The binder covers a surface of a KTSC domain-containing protein from the Sinorhizobium/Ensifer group that takes in a histidine-rich C-terminal stretch, the helix before it, and neighbouring strands and loops. The binder is an antibody Fv. Every structure and outcome here comes from prediction, with nothing measured.

Target sequence: MRILRSSAILDSSAIHEVRYDVPRRTLSVWFLGNRRPYHYLDVPEEVYEELLHADSAGNYFNRHIRHHYGFLH

Starting design: VH: QVQLVQSGAEVKKPGSSVKVSCKASGGSLNVNNIHWVRQAPGQGLEWMGIINPPTQVTYYNQRFKGRVTITADESTSTAYMELSSLRSEDTAVYYCARYYQDDDYGESYFVWGQGTLVTVSS VL: DIVMTQTPLSLSVTPGQPASISCRSSQSLKMFDGLDLLHWYLQKPGQSPQLLIYEGSNRFSGVPDRFSGSGSGTDFTLKISRVEAEDVGVYYCMQEFTPRLTFGQGTKLEIK

A model of the two together, with the target as the first chain:
């Protein structure tokens, strides 16, 4: 089964939800207290998969995503 | 340790443009986002925008209403910030900043350039 | 934008006495597992900002142990146990919770 869009609830205290669009390589991140997501661009699917399987998704995000990809908001 | 070295001070007339450079040296990664922040004399720090050098994707503080353009040249590890239609209130020190991960010490922090004074006077 | 409010905006301290600076954010800055994306900087006269405390309470390498950070979520405090002449400057808190960085107004510390 091929997943074209995926979402997950990560951290109720900081990040409410993430969604990943496989064809667009876009990771959408909903920070708590913000109604609009940050759309991180050109994020490899393997980076999204690593985020989902990390021992700490928030720590993974901070080390590997937050500072390494451009975004639209 | 990565250093960010900025271009020298400039004196500009109202209505003109300025382009400030920020060169990363000694770093292990050229892919990290570059932020631009300014500080008017006697004032606090104001975020201007960000660029991802590999993709050239930018996001700007709407307070500047399209007067700011941020670019990057990956081959020279240099980011640029251009502010157009200069006004006297744009007199400020302009800083670039980049995230740095020091795996040897387990610390992560922003490295700041030395700042570039831009003076706008009539 | 996440609004950062510092108090006081100005502080005059006798050498050797303690100082305390408060920073309050308009929303929680706590990222996963207690990590607070709040940092403290000192800007000495004529210099760029230099990091003092990262992630709420971690002292940056080379920063004297008279500096400490505490607090969590929305309320943070920077303390200097004994103020020295070299500590003069403007102190800023900065949030990194969103990529759109915002700063407190700054607290100017002077020696009385």
């Amino acid at each position: 089964m091929r997943i074209l869009r995926s979402s997950a609830i990560l951290d109720s205290s900081a990040i409410h939800e993430v969604r990943y669009d496989v064809p667009r390589r876009t990771l959408s991140v909903w920070f708590l207290g913000n109604r609009r997501p940050y759309h991180y661009l050109d994020v490899p699917e393997e980076v999204y998969e690593e985020l989902l399987h990390a021992d700490s998704a928030g720590n993974y995000f901070n080390r590997h995503i937050r500072h390494h990809y451009g975004f639209l908001h | 340790q990565v250093q960010l070295v900025q271009s020298g001070a400039e004196v500009k007339k109202p209505g003109s443009s300025v382009k400030v450079s920020c060169k990363a040296s000694g770093g292990s990664l050229n892919v990290n986002n570059i932020h631009w922040v300014r500080q008017a004399p006697g004032q606090g720090l104001e975020w201007m925008g960000i660029i991802n050098p590999p993709t050239q994707v930018t996001y700007y503080n709407q307070r500047f209403k399209g007067r700011v353009t941020i670019t990057a040249d990956e081959s020279t590890s240099t980011a640029y910030m251009e502010l157009s239609s200069l006004r006297s209130e744009d007199t400020a020190v302009y800083y670039c900043a980049r995230y740095y991960q020091d795996d040897d010490y387990g610390e992560s922090y922003f490295v700041w350039g030395q700042g570039t004074l831009v003076t706008v006077s009539s | 934008d996440i609004v950062m409010t510092q108090t006081p905006l100005s502080l005059s301290v006798t050498p050797g006495q303690p100082a305390s600076i408060s920073c309050r954010s308009s929303q929680s800055l706590k990222m996963f597992d207690g990590l607070d994306l709040l940092h403290w900087y000192l800007q000495k006269p004529g210099q760029s900002p230099q990091l003092l405390i990262y992630e709420g309470s971690n002292r940056f390498s080379g920063v004297p142990d008279r500096f400490s950070g505490s607090g969590s979520g929305t309320d943070f405090t920077l303390k200097i146990s004994r103020v020295e002449a070299e500590d003069v400057g403007v102190y800023y808190c900065m949030q990194e919770f969103t990529p759109r960085l915002t700063f407190g107004q700054g607290t100017k510390l002077e020696i009385k």

Binder residues carry H: for the heavy chain or L: for the light chain, and target residues have no prefix. Numbering runs sequentially along each chain and follows no antibody scheme. Each step is compared with the current lead, initially the starting design.

What does L:F32P do in CDR-L1? The ranking stays about level, so the lead is unchanged. Phenylalanine lies against Ser56 and Gly58 at the start of the helix, while proline keeps Gly58 and meets Asp11 and Ala14. One modest packing arrangement seems to substitute for another.

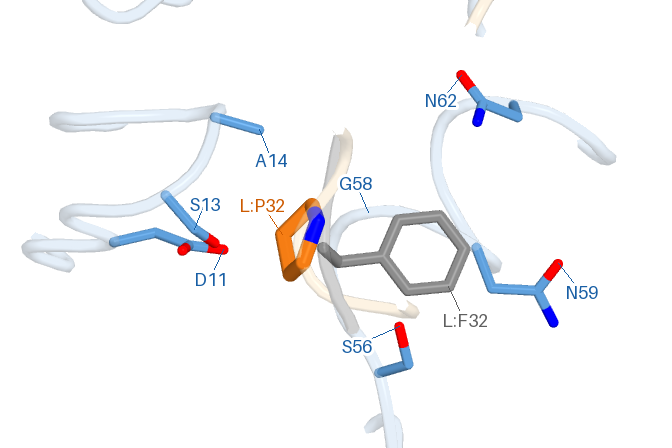
L:F32P is shown with the old side chain in gray, the new one in orange, and target residues including Asp11, Ala14, Ser56 and Gly58 in blue. Throughout, dashed lines are the polar contacts of just the one model drawn; the text follows the consensus of the predictions, so the two can differ.

How does H:N33F fare in CDR-H1? It ranks far lower. The asparagine rests against His67, pairs backbone to backbone with it, and hydrogen-bonds to the main chain of His67 and Tyr69. Phenylalanine yields no reliable pose, plausibly because its ring is bulkier and cannot supply the amide's bonds.

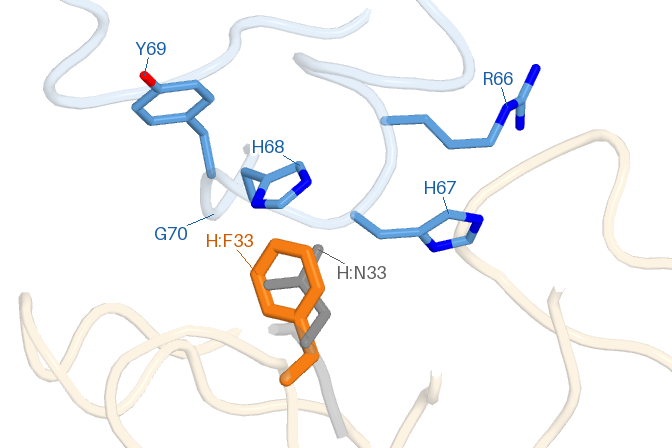
H:N33F is shown beside the target stretch from Arg66 to Gly70.

What follows from L:R100M in CDR-L3? The design ranks far higher and becomes the current lead. Arginine only grazes Tyr38, whereas methionine packs against it, suggesting that a flexible, uncharged side chain suits this aromatic strand residue. Elsewhere, H:Tyr59 gains contact with Leu72 and a hydrogen bond to the His73 backbone, and L:Gln27 bonds to Asn34.

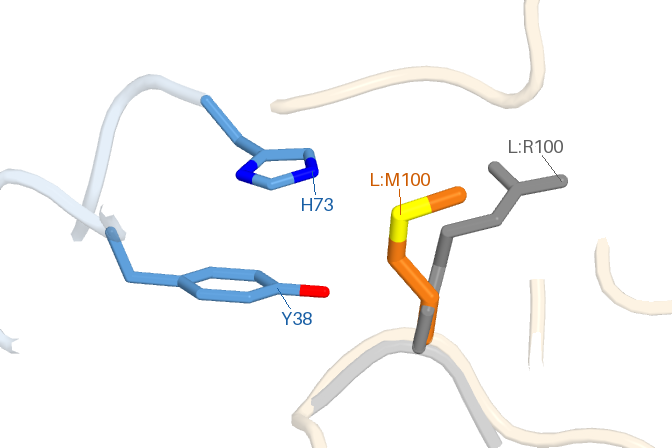
L:R100M is shown with Tyr38 and His73.

Where does H:V31T, in CDR-H1, place the design? It ranks about the same and is not kept. Valine skims His67 and His68, and the similarly sized threonine adds a hydrogen bond to His68. That bond may only repay the cost of taking a hydroxyl out of water. A salt bridge also appears between H:Asp103 and Arg63.

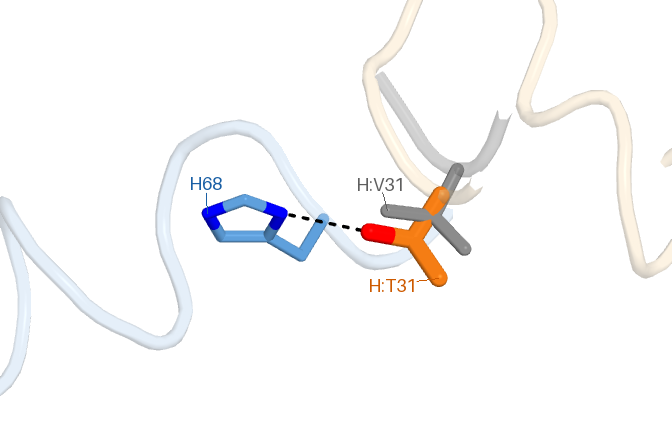
H:V31T is shown next to His68.

What is the effect of H:Y99K in CDR-H3? This mutation ranks higher and is carried forward. Both side chains lie against His67, and the one added contact is a hydrogen bond from H:Gln101 to the Asn62 backbone. The slimmer lysine may let the loop settle against the helix, though its own contacts do not explain the gain.

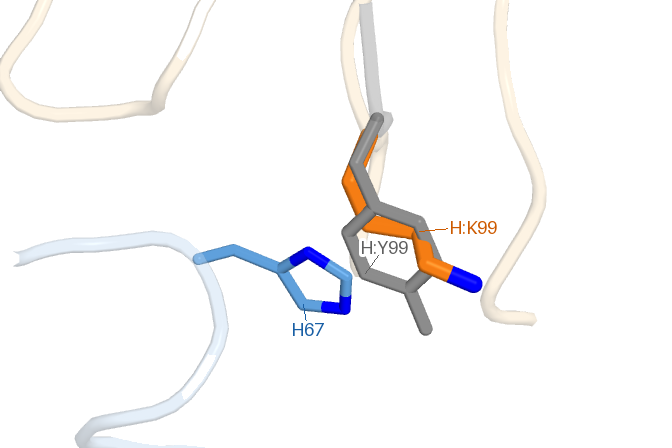
H:Y99K is shown next to His67.

How does the design respond to L:M31T in CDR-L1? It ranks much lower. Methionine spans Ala14, Gly58 and Asn62 while its backbone bonds to Ser13, and threonine retains only Ala14. Packing of L:Phe32 on Asn59 and of L:Phe97 on Phe31 also goes, although L:Asp33 gains a bond to Ser56. The short, branched side chain probably cannot bridge the target's N-terminal loop and the helix.

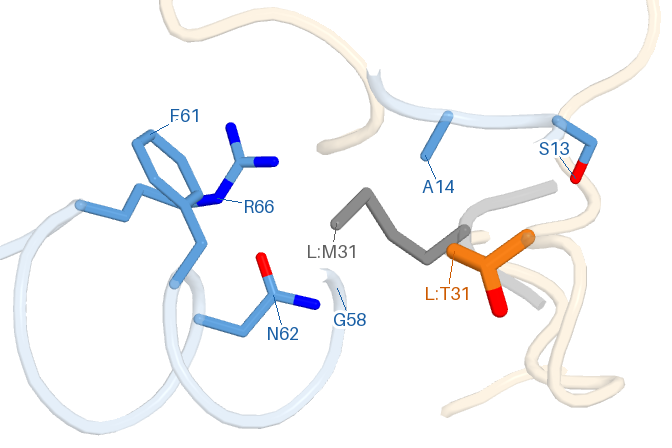
L:M31T is shown among residues including Ser13, Ala14, Gly58 and Asn62.

What happens with H:N32R in CDR-H1? The variant ranks lower than the current lead. Like asparagine, arginine hydrogen-bonds to His68, and it adds packing against His67 and His68, so the contacts do not account for the drop. Confining a long, charged side chain may cost more than the packing returns.

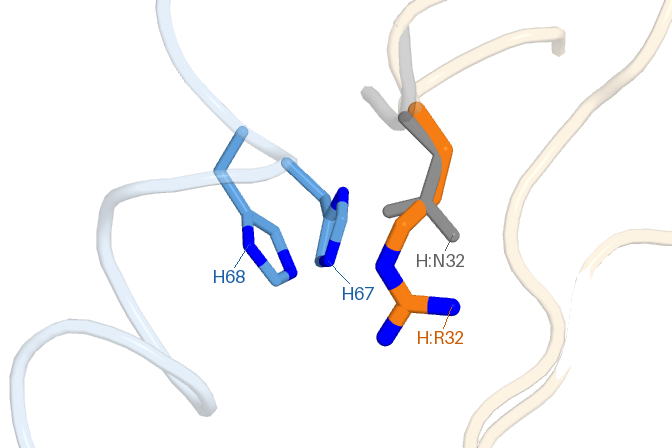
H:N32R is shown with His67 and His68.

How does L:M100Y compare in CDR-L3? Tyrosine ranks lower, so methionine stays. In the current lead's model, methionine lightly touches Tyr38 and His73, while tyrosine only brushes Tyr38. Heavy-chain bonds shift too: H:Asn32 loses His68 and H:Gln101 loses Asn62, while new bonds form to His67, His68 and Arg63. The rigid ring may fit less readily and nudge the whole interface.

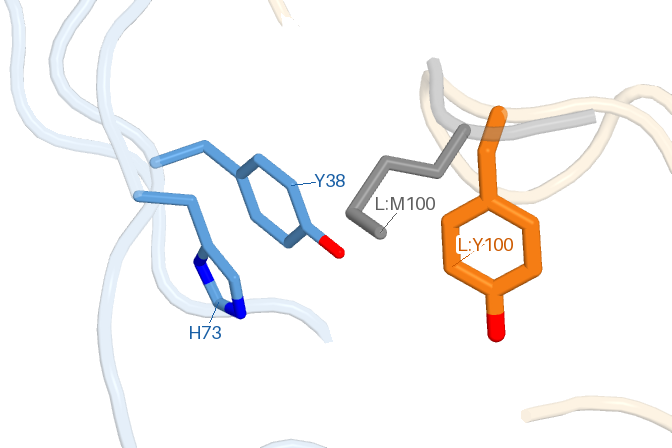
L:M100Y is shown with Tyr38 and His73.

What comes of L:L35S in CDR-L1? The result ranks far lower. Leucine makes only glancing contact with Asn62, yet the serine variant cannot be placed on the target with confidence. So little contact hardly explains the outcome, and leucine may instead support the shape of its own loop.

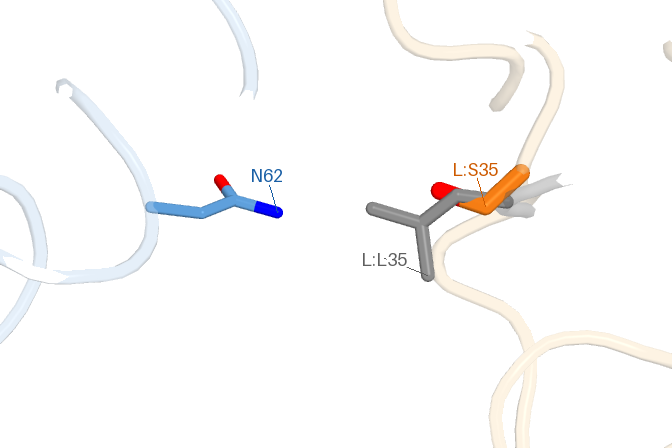
L:L35S is overlaid on the earlier design's pose, near Asn62.

Where does L:K30T, in the same loop, land? It ranks lower. Lysine just reaches Ser13 and Ala14, and threonine just reaches Ala14. Nearby, L:Phe32 trades Asn59 for Ala57 and L:Asp33 bonds to Ser56, while H:Asp102 loses its backbone bond to Arg63. These shifts suggest an indirect effect on how the loops sit.

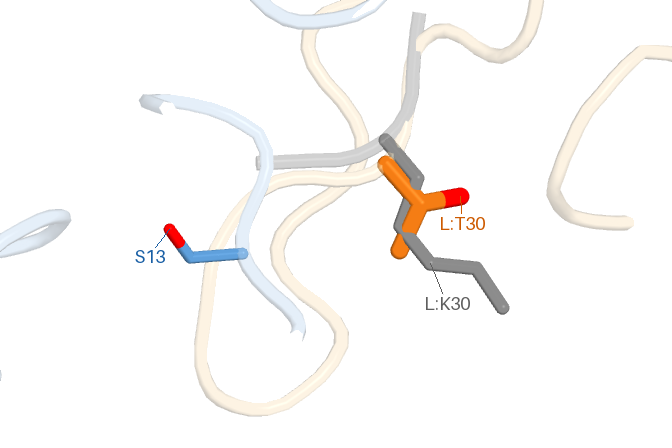
L:K30T is shown next to Ser13.

What does H:N33Y do in CDR-H1? This step ranks far lower. In the current lead, the asparagine bonds to the backbones of Arg66, His67 and Tyr69, and with tyrosine no dependable pose emerges. Phenylalanine behaves alike, so the site appears to need a compact amide, which a hydroxyl on a large ring cannot imitate.

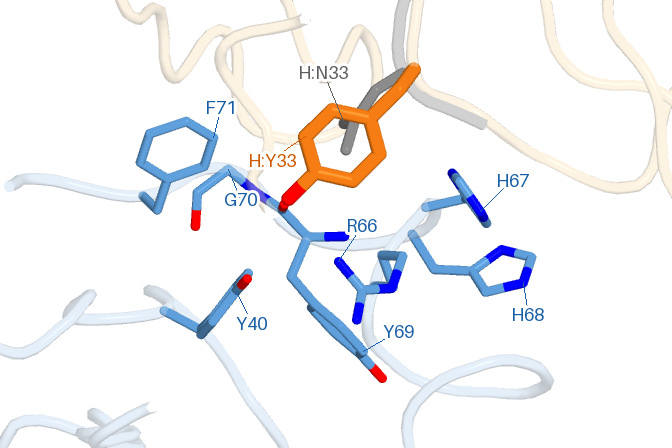
H:N33Y is overlaid on the earlier design's pose, with Tyr40 and Arg66 through Phe71.

How does H:N52I fare in CDR-H2? Isoleucine ranks much lower. Asparagine hydrogen-bonds to the His68 backbone and nestles against Tyr69 and Gly70, whereas the variant's placement is uncertain. Although similar in size, isoleucine is branched and nonpolar, and would probably leave that backbone group without a partner.

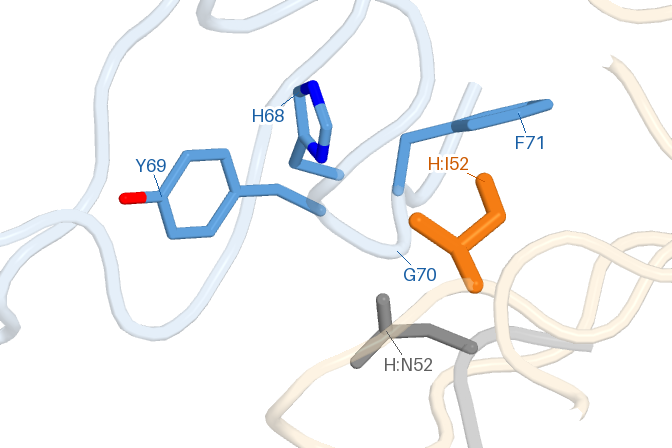
H:N52I is overlaid on the earlier design's pose, with His68 through Phe71.

What is the outcome of H:S108T in CDR-H3? The design ranks lower. Either residue scarcely meets Arg63, but with threonine H:Gln101 loses its bond to Asn62 and its packing on Arg63, and H:Asp102 loses its backbone bond to Arg63. The extra methyl group may disturb the loop shape that presents those residues to the helix.

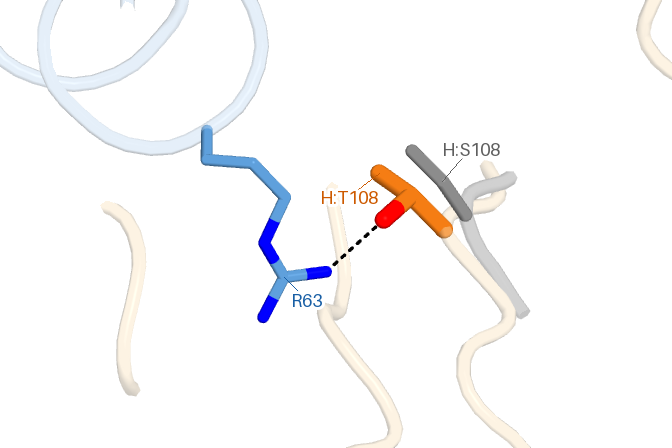
H:S108T is shown next to Arg63.

What follows from L:F32D in CDR-L1? Aspartate ranks higher and joins the current lead. Phenylalanine here rests on Gly58 and Asn59, with a backbone bond to Ser13. Aspartate sits against Ser12 and hydrogen-bonds to Ser12, Ser56 and the backbones of Ser13 and Gly58. Serine hydroxyls and the start of a helix are natural partners for a carboxylate, which may explain a gain that proline does not bring. CDR-L3 also adds packing on Phe31 and Leu32.

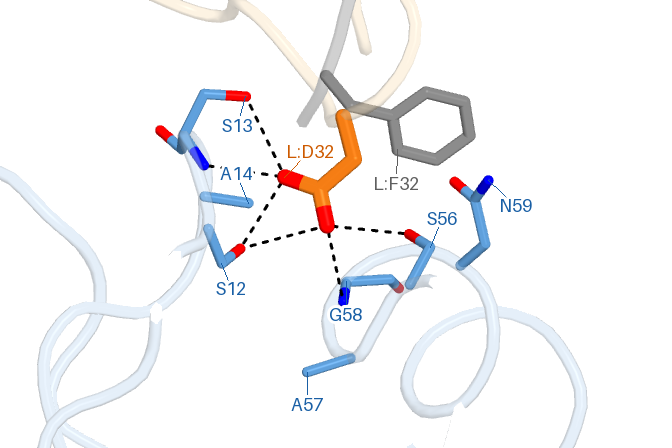
L:F32D is shown among residues including Ser12, Ser13, Ser56 and Gly58.

How does H:F110V compare in CDR-H3? It ranks lower and is set aside. Phenylalanine grazes His67, while valine has no consistent target contact. Bonds from H:Gln101 to Asn62, H:Asp102 to Arg63 and L:Asp32 to Ser12 disappear, although the light chain gains contacts with Ile15, Asn59 and Asn62. The ring may serve mainly to brace CDR-H3.

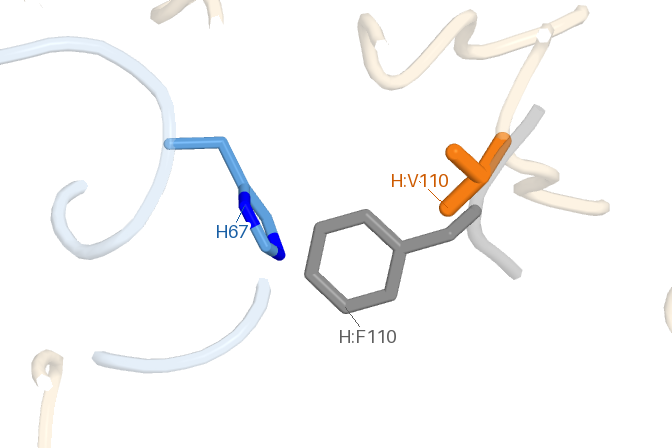
H:F110V is shown next to His67.

The best design of the series combines L:R100M, H:Y99K and L:F32D. It ranks far higher than the start, and its interface is predicted with confidence.

Final design: VH: QVQLVQSGAEVKKPGSSVKVSCKASGGSLNVNNIHWVRQAPGQGLEWMGIINPPTQVTYYNQRFKGRVTITADESTSTAYMELSSLRSEDTAVYYCARKYQDDDYGESYFVWGQGTLVTVSS VL: DIVMTQTPLSLSVTPGQPASISCRSSQSLKMDDGLDLLHWYLQKPGQSPQLLIYEGSNRFSGVPDRFSGSGSGTDFTLKISRVEAEDVGVYYCMQEFTPMLTFGQGTKLEIK

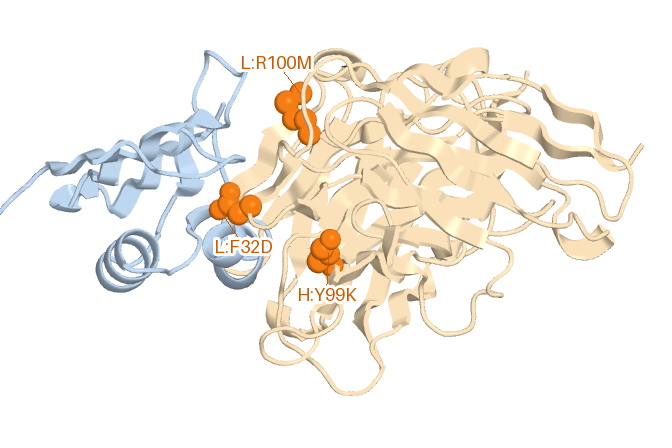
The whole final complex is shown with the target in pale blue, the binder in pale orange, and side chains that differ from the start as orange spheres.

Against this target, the predictions favor compact polar side chains where backbone and serines are exposed. These are H:Asn33 and H:Asn52 along Arg66 to Gly70, and L:Asp32 between Ser12 and Ser56. By the histidines, they prefer H:Asn32 to arginine and H:Lys99 to tyrosine.

They also favor flexible nonpolar side chains at L:Met31, spanning Ala14 and the helix, and at L:Met100, beside Tyr38. Further modelled packing comes from L:Phe97 to L:Pro99 around Phe31 and Tyr38, and from H:Ile50, H:Val57 and H:Tyr59 around Phe71, though no step tests those positions.

The predictions argue against aromatic rings in place of H:Asn33, tyrosine for L:Met100, isoleucine for H:Asn52 and threonine for L:Met31. They also favor keeping L:Lys30, L:Leu35, H:Ser108 and H:Phe110, which hardly touch the target but appear to hold the contacting loops in position.